Nanobody variants against a Streptomyces barstar-domain protein

The nanobody covers a surface made of largely hydrophobic β-strands, a neighbouring helix and loops near the ends of the target chain. The target is a barstar (barnase inhibitor) domain-containing protein from Streptomyces. All structures and binding outcomes described here are computed predictions, not measurements.

Target sequence: MTEHVLTLDLDGVTDKADLMDRCARHLELSDRFARNWDALAESLTGLPDGPESGPVLVVVRNWRRYAGARPEEWEIAQEVFASAADRTPALSVVLALGGSS

Starting nanobody sequence: QLQLVESGGGLVQAGGSLRLSCTASGSNLVMGWFRQGPGKEREFVAVISPSGSSSYYVDSVKGRFTISRDNAKNTLYLQMNSLKSEDTAVYYCAAQYGSQAAFYYWGKGTRVTVSS

Predicted structure:
Amino acid sequence: MTEHVLTLDLDGVTDKADLMDRCARHLELSDRFARNWDALAESLTGLPDGPESGPVLVVVRNWRRYAGARPEEWEIAQEVFASAADRTPALSVVLALGGSS
Amino acid sequence: QLQLVESGGGLVQAGGSLRLSCTASGSNLVMGWFRQGPGKEREFVAVISPSGSSSYYVDSVKGRFTISRDNAKNTLYLQMNSLKSEDTAVYYCAAQYGSQAAFYYWGKGTRVTVSS
């Protein structure tokens, strides 16, 4: 079983709707993803159980613009990421500082 | 508290190699390397999963740098090959527990200088 790396690239994301769309595409979420915080939390915990089951590392890039534009939404997003990682030993989430090439 | 201690920095000519090490005092850690060049913001270099089986690199170092870990020794490594002048920076070891989603623990840094 191979550990997966998924990149969640938030370049150009400025609101919750953009964030949910980006999560759906970059994390390859089901077409039935409801695009809300609760659905995102559940979807994250399920990533290790997906088609290529096994441990998953999610690298979140280019998040500063969204965090600055929507600080309260970003706080919620971080709580969702942290809670999912806490409940899911096979899931790791990393916020990449700076340096997107 | 989690403590991180880097070593292995130094002066090297362009095209050369260095290996950085970082010892950690915790378990179940996502670990990574960051760097801060002169007059620049701290930037991501590489990250490795707690098991060591998955890693991710910034594009500018792909193919030249290799992140690895030896969990029996609680040690993180960065093998830096084909060094370029733009790799000159203070390199920081960073860690987070698997239950976290941000790096909260940082070493003091080790300086790498790449001369032409």

Residues are numbered sequentially along each chain, without an antibody numbering scheme. Every mutation is in the binder, and each design is built on and compared with the best design so far, initially the starting nanobody.

Design 1. Asparagine in place of Ser54, with glycine in place of Gln96, is expected to reduce affinity greatly. Ser54 originally hydrogen-bonds to the backbone of target Glu3, and Gln96 to that of target Val93. The mutant has no reliably modelled binding position. Glycine cannot supply glutamine's side-chain bond, but either mutation could be responsible.

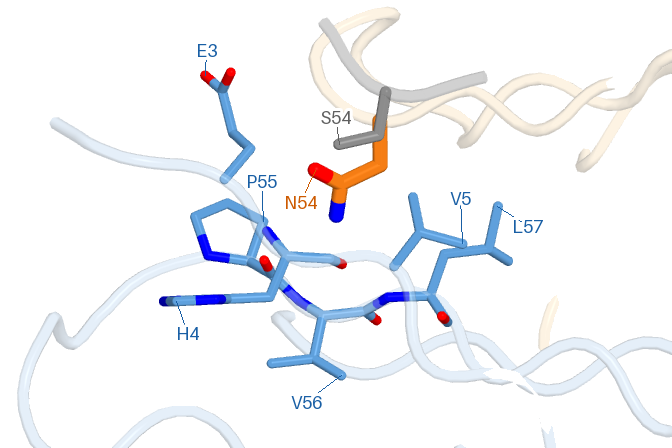
Asparagine (orange) in place of Ser54 (gray), with target residues in blue, including Glu3, His4 and Pro55. Here and below, any dashes link polar atoms that lie close in one sampled model; the text counts only contacts that most of the models share.

Design 2. Leucine in place of Gln96 and glycine in place of Ala101 are together expected to reduce affinity sharply. Leucine has no polar group to offer the backbone of target Val93, while glycine removes the methyl group resting against target Phe81, Ala82 and Val93. Both losses are plausible causes, though the complex is too uncertain to inspect.

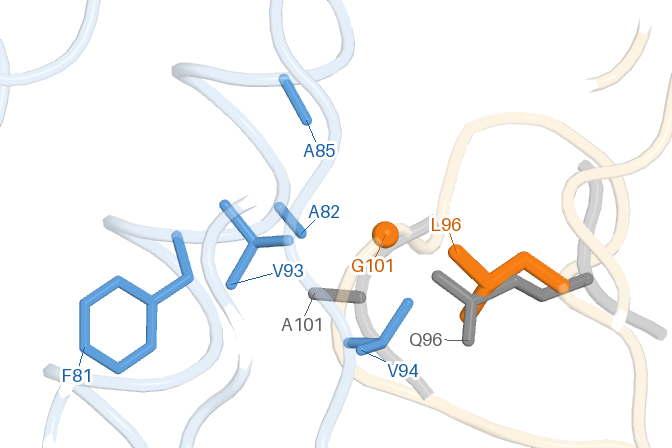
Leucine in place of Gln96 and glycine in place of Ala101, near target Phe81, Ala82 and Val93.

Design 3. Tyrosine in place of Ser54 is expected to reduce affinity. Tyr54 bonds to target Glu3 through its backbone and extends its packing to target His4 and Val5, but binder Ser53 loses its hydrogen bond to Glu3. The bulky ring may unsettle this small, polar loop more than the added contact repays.

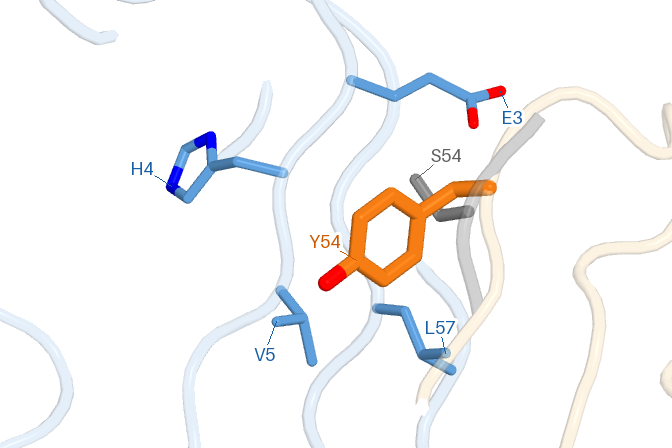
Tyrosine in place of Ser54, beside target Glu3, His4, Val5 and Leu57.

Design 4. With tyrosine in place of Ser54 and leucine in place of Ser99, a large reduction in affinity is expected. No dependable arrangement of the complex emerges. Ser99 normally lies against target Asp86, and since the tyrosine alone costs less, a hydrophobic leucine beside that carboxylate probably adds to the damage.

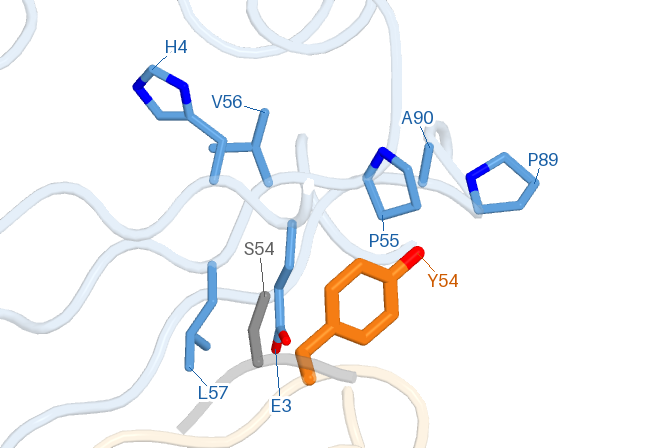
Tyrosine in place of Ser54, with target residues including Glu3, Pro55 and Pro89.

Design 5. Leucine in place of Ser51 and glutamine in place of Ser53 leave predicted affinity about the same. Both serine hydroxyls hydrogen-bond to target Glu3. Their replacements pack against it and form bonds involving backbone atoms, apparently an even exchange. The starting nanobody remains the best design so far.

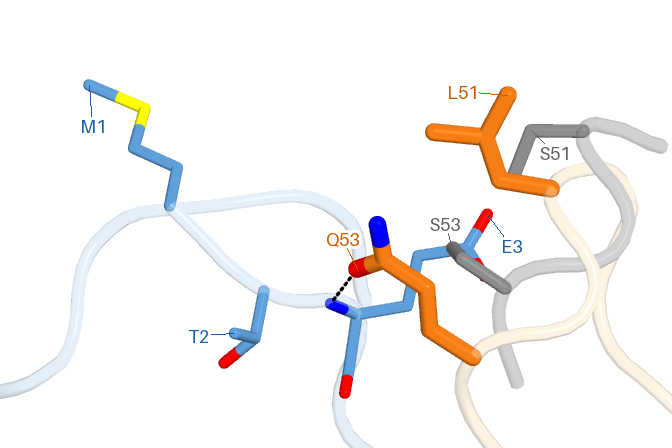
Leucine in place of Ser51 and glutamine in place of Ser53, near target Met1, Thr2 and Glu3.

Design 6. Alanine in place of Ser54, with isoleucine in place of Ala101, is expected to enhance affinity. Ile101 keeps the contacts with target Phe81, Ala82 and Val93, reaches target Gln78 and Leu95, and pairs its backbone with that of Leu95. Ala54 still touches target Glu3 but gives up the hydrogen bond, and binder Ser53 stops packing there. Better filling of the hydrophobic recess between helix and strand is a likely explanation, although neither mutation is tested alone. Both are carried forward.

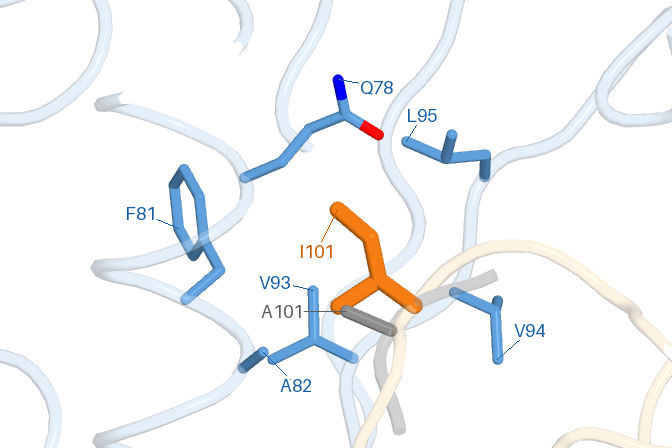
Isoleucine in place of Ala101, among target Gln78, Phe81, Ala82, Val93 and Leu95.

Design 7. Aspartate in place of Ala102 is expected to make little difference to affinity. Alanine only grazes target Leu95, and aspartate is similarly peripheral to target Gln78 and Leu95. The new charge can presumably stay in water. The mutation is not kept.

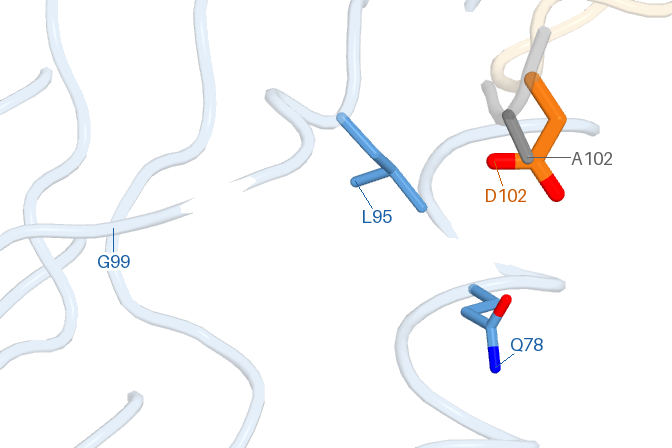
Aspartate in place of Ala102, near target Gln78, Leu95 and Gly99.

Design 8. Histidine in place of Tyr56 and glutamate in place of Ile101 are expected to reduce affinity severely. Tyr56 lies across target Val5, Val59 and Arg61, and Ile101 occupies the recess beside target Phe81. The new contacts cannot be assigned reliably. Burying a carboxylate among nonpolar groups would be costly, and the smaller, more polar ring at 56 may contribute too.

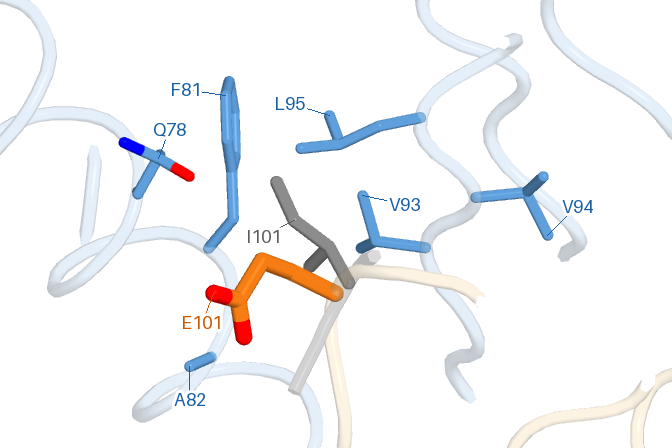
Glutamate in place of Ile101, with target Gln78, Phe81, Val93 and Leu95.

Design 9. Leucine in place of Ser53, combined with arginine in place of Ala54, reduces predicted affinity. Leu53 packs against target Glu3, which serine only brushes, while Arg54 bonds to the Glu3 backbone and reaches target Val5. Packing on target Leu97 passes from binder Phe44 to Trp106. These contacts do not explain the decline, though it echoes the earlier result with a large residue at 54.

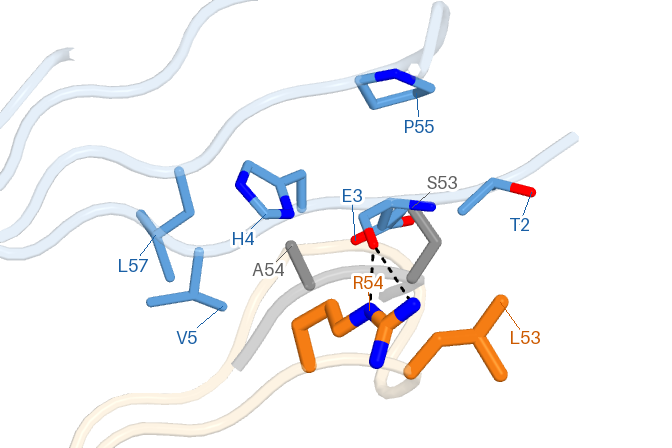
Leucine in place of Ser53 and arginine in place of Ala54, near target Glu3, His4 and Val5.

Design 10. With asparagine in place of Ala54, affinity is expected to hold steady. The residue leaves target Glu3, bonds to the backbones of target His4 and Pro55, and packs against target His4, Val5 and Leu57. Binder Phe44 meanwhile loses its packing on target Ala96 and Leu97, perhaps cancelling the gain. Alanine stays. Tolerance of asparagine here points to Gly96 as the problem in design 1, although the backgrounds differ.

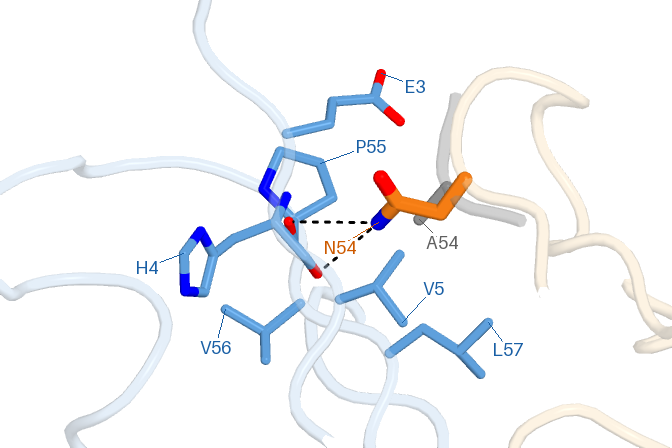
Asparagine in place of Ala54, beside target His4, Val5, Pro55 and Leu57.

Design 11. Glycine in place of Tyr56 is expected to reduce affinity. The ring covers target Val5, Val59 and Arg61, whereas glycine scarcely reaches target Val5 and Leu57. Binder Trp106 again takes over from Phe44 in packing on target Leu97. Uncovering the hydrophobic face of the strands is the simplest interpretation of the loss.

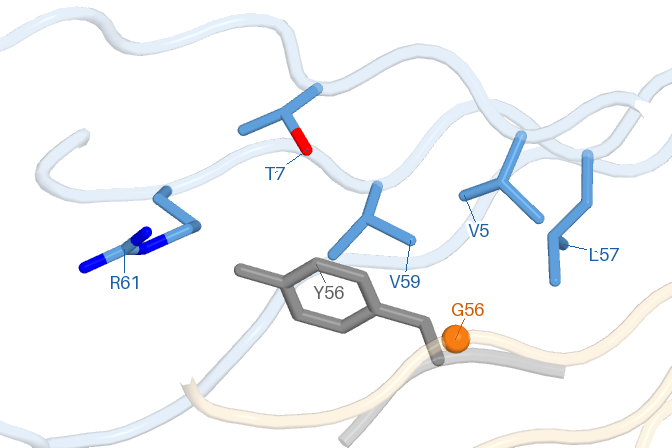
Glycine in place of Tyr56, opposite target Val5, Val59 and Arg61.

Design 12. Glycine in place of Ser53 and isoleucine in place of Ser55 are together expected to enhance affinity. Gly53 makes no lasting contact, and Ile55, like the serine, only skims target Val5 and Leu57. Elsewhere, binder Arg42 gains a main-chain hydrogen bond with target Gly98, binder Trp106 replaces Phe44 in packing on target Leu97, and binder Tyr56 leaves target Arg61. The benefit may be indirect, through loop shape or the seating of the nanobody. Both mutations are carried forward.

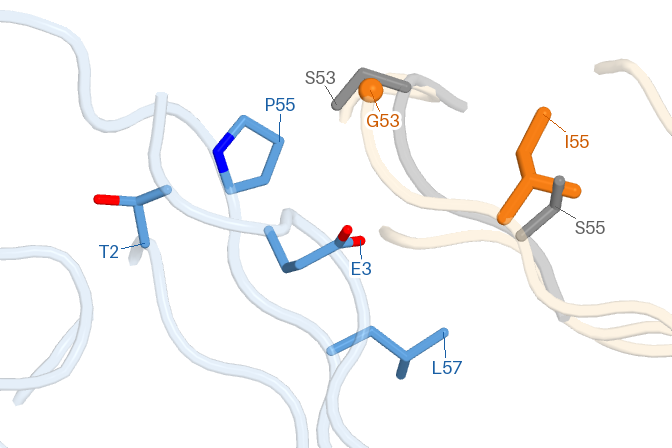
Glycine in place of Ser53 and isoleucine in place of Ser55, with target Glu3, Pro55 and Leu57.

Design 13. Phenylalanine in place of Val47 brings an expected reduction in affinity. Either side chain rests on target Val94, but the new bond between binder Arg42 and target Gly98 disappears. The ring may be too large for this space, nudging the partners out of alignment.

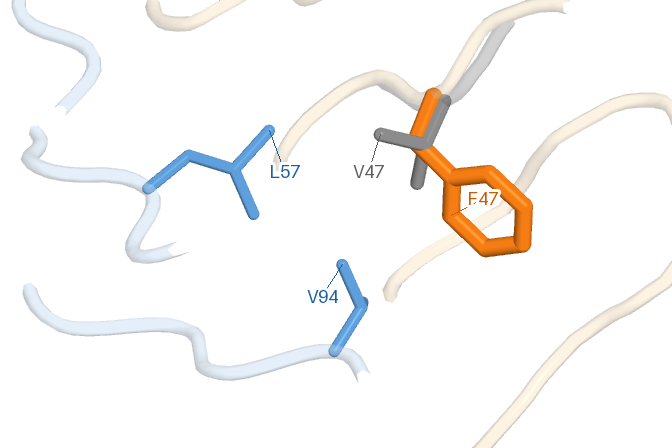
Phenylalanine in place of Val47, next to target Leu57 and Val94.

Design 14. Isoleucine in place of Val47, with valine in place of Phe103, is expected to reduce affinity. Both original residues press on target Val94; Ile47 hardly meets it, and Val103 has no stable contact. Binder Val30 moves onto Val94, and binder Gly53 and Tyr104 gain bonds to target Glu3 and Leu95, respectively. However, binder Arg42, Gln96 and Ile101 all lose their bonds to the target backbone. The original packing around Val94 may help hold those bonds in register.

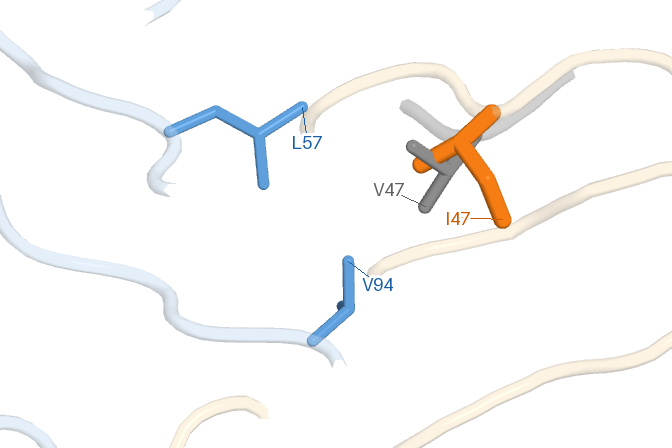
Isoleucine in place of Val47, near target Leu57 and Val94.

Design 15. For arginine in place of Gln96 and lysine in place of Phe103, the prediction is greatly reduced affinity. The original residues bond to target Val93 and cover target Val94, respectively, and the mutant cannot be placed with confidence. Long, positively charged side chains probably suit this nonpolar strand poorly, but their separate effects are unknown.

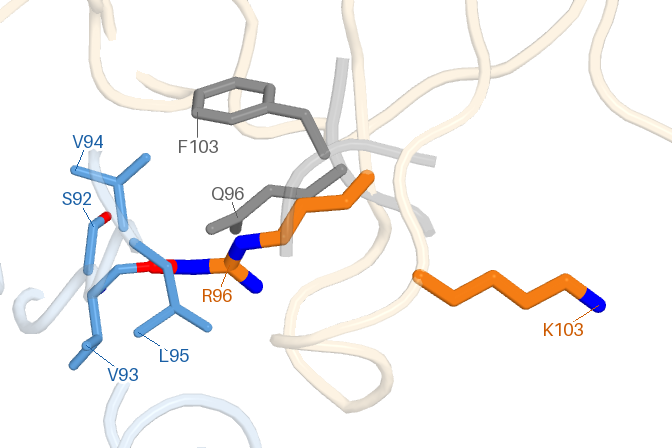
Arginine in place of Gln96 and lysine in place of Phe103, along target Ser92 to Leu95.

Design 16. Aspartate in place of Ser49 is expected to enhance affinity. Ser49 bonds to target Glu3 in the starting nanobody, but in the best design so far it has only a glancing contact with target Ser92. Asp49 packs against target Pro55. No salt bridge appears, so the benefit may come from its longer reach or an effect on loop shape. The mutation is carried forward.

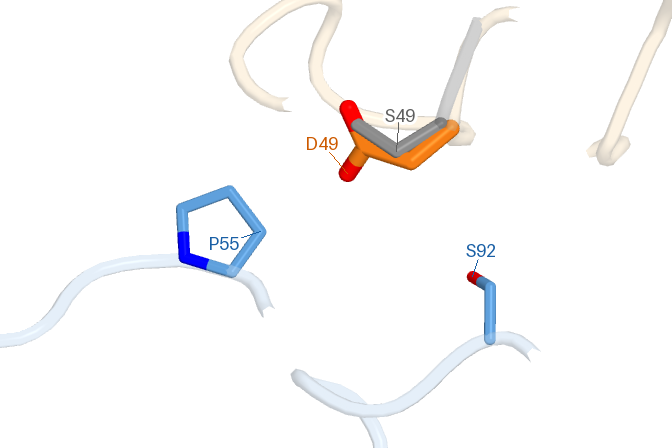
Aspartate in place of Ser49, with target Pro55 and Ser92.

Design 17. Leucine in place of Val30 and valine in place of Tyr56 reduce the expected affinity. Leu30 turns a marginal contact into packing on target Leu57 and Val94, while binder Val47 loses its hold on Val94. Val56 falls short of covering target Val5 and Val59 as the ring does. This agrees with the glycine result at 56, though crowding by Leu30 could also matter.

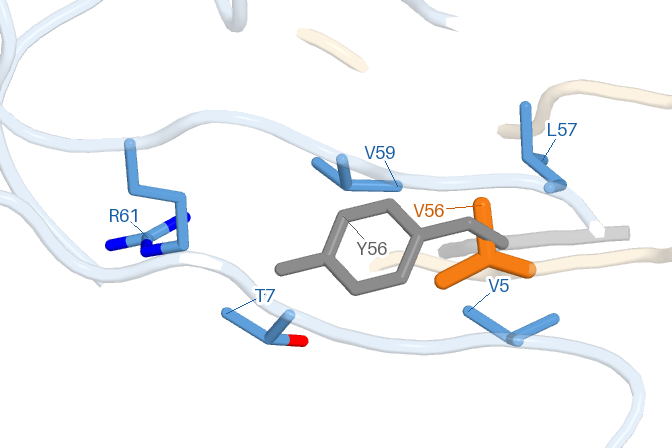
Valine in place of Tyr56, facing target Val5, Leu57 and Val59.

Design 18. Arginine in place of Tyr104 is expected to leave affinity essentially unchanged. Neither residue stays in contact with the target, which probably explains why such a different side chain is tolerated. Tyrosine is retained.

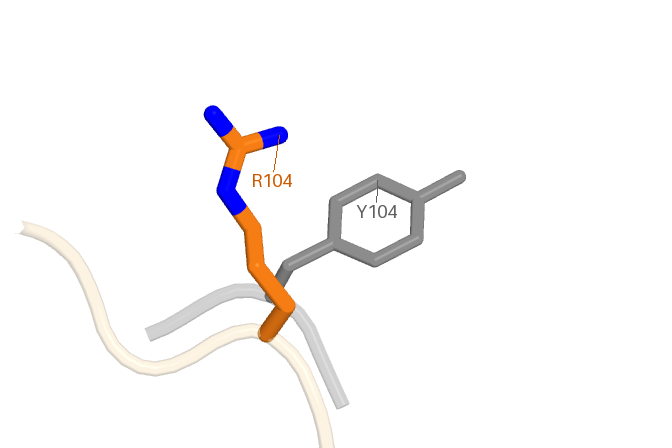
Arginine in place of Tyr104, with no target residue close enough to be drawn.

Design 19. Tryptophan in place of both Asp49 and Ile101 is expected to reduce affinity greatly. The mutations replace the residues packed against target Pro55 and the recess at target Phe81, and no trustworthy complex results. An indole may overfill the recess, but the mutation at 49 could be just as disruptive.

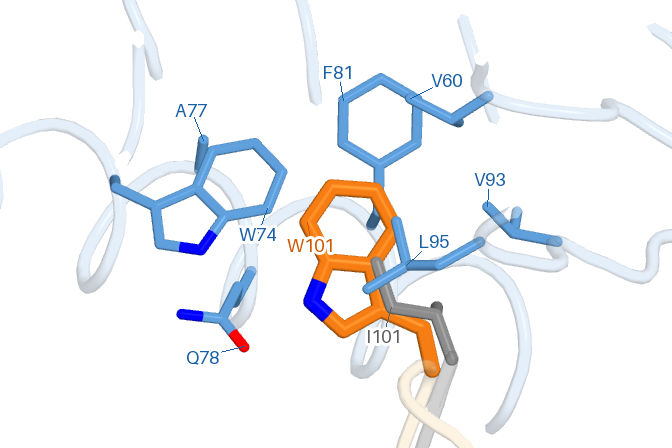
Tryptophan in place of Ile101, among target residues including Trp74, Gln78, Phe81 and Leu95.

Design 16 is the best overall, with a confidently modelled interface and much higher predicted affinity than the starting nanobody. It carries aspartate in place of Ser49, glycine in place of Ser53, alanine in place of Ser54, isoleucine in place of Ser55 and isoleucine in place of Ala101.

Final nanobody sequence: QLQLVESGGGLVQAGGSLRLSCTASGSNLVMGWFRQGPGKEREFVAVIDPSGGAIYYVDSVKGRFTISRDNAKNTLYLQMNSLKSEDTAVYYCAAQYGSQIAFYYWGKGTRVTVSS

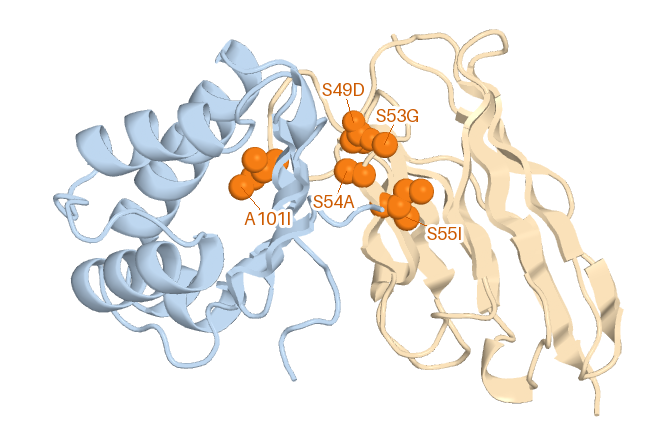
The final complex, with the target in pale blue, the binder in pale orange and side chains that differ from the start as orange spheres.

Against this target, the predictions favor closely fitted hydrophobic side chains supported by hydrogen bonds to the target backbone. A branched aliphatic residue, binder Ile101, suits the recess lined by target Phe81, Ala82, Val93 and Leu95. Compact Val47 and aromatic Phe103 of the binder cover target Val94, and the ring of binder Tyr56 covers target Val5 and Val59. Binder Gln96 supplies an amide for the backbone of target Val93.

Around this core, binder Phe34, Phe44 and Trp106 meet target Ala96 or Leu97, and binder Glu41 forms a salt bridge with target Arg64, although no mutation tests these positions. In the binder loop near target Pro55, the predictions favor aspartate at 49, a modest side chain at 54, and Gly53 with Ile55 as a pair. Small, polar binder Ser99 appears to suit target Asp86.

The predictions argue against bulk at binder positions 47 and 54, and against removing the ring at 56. On the weaker evidence of paired mutations, they also disfavor replacing Gln96 or Phe103, or putting glycine, glutamate or tryptophan at 101. Charge is tolerated without benefit at peripheral positions 102 and 104. Several designs add local contacts with no gain in predicted affinity, so each mutation is best judged by what happens across the whole interface.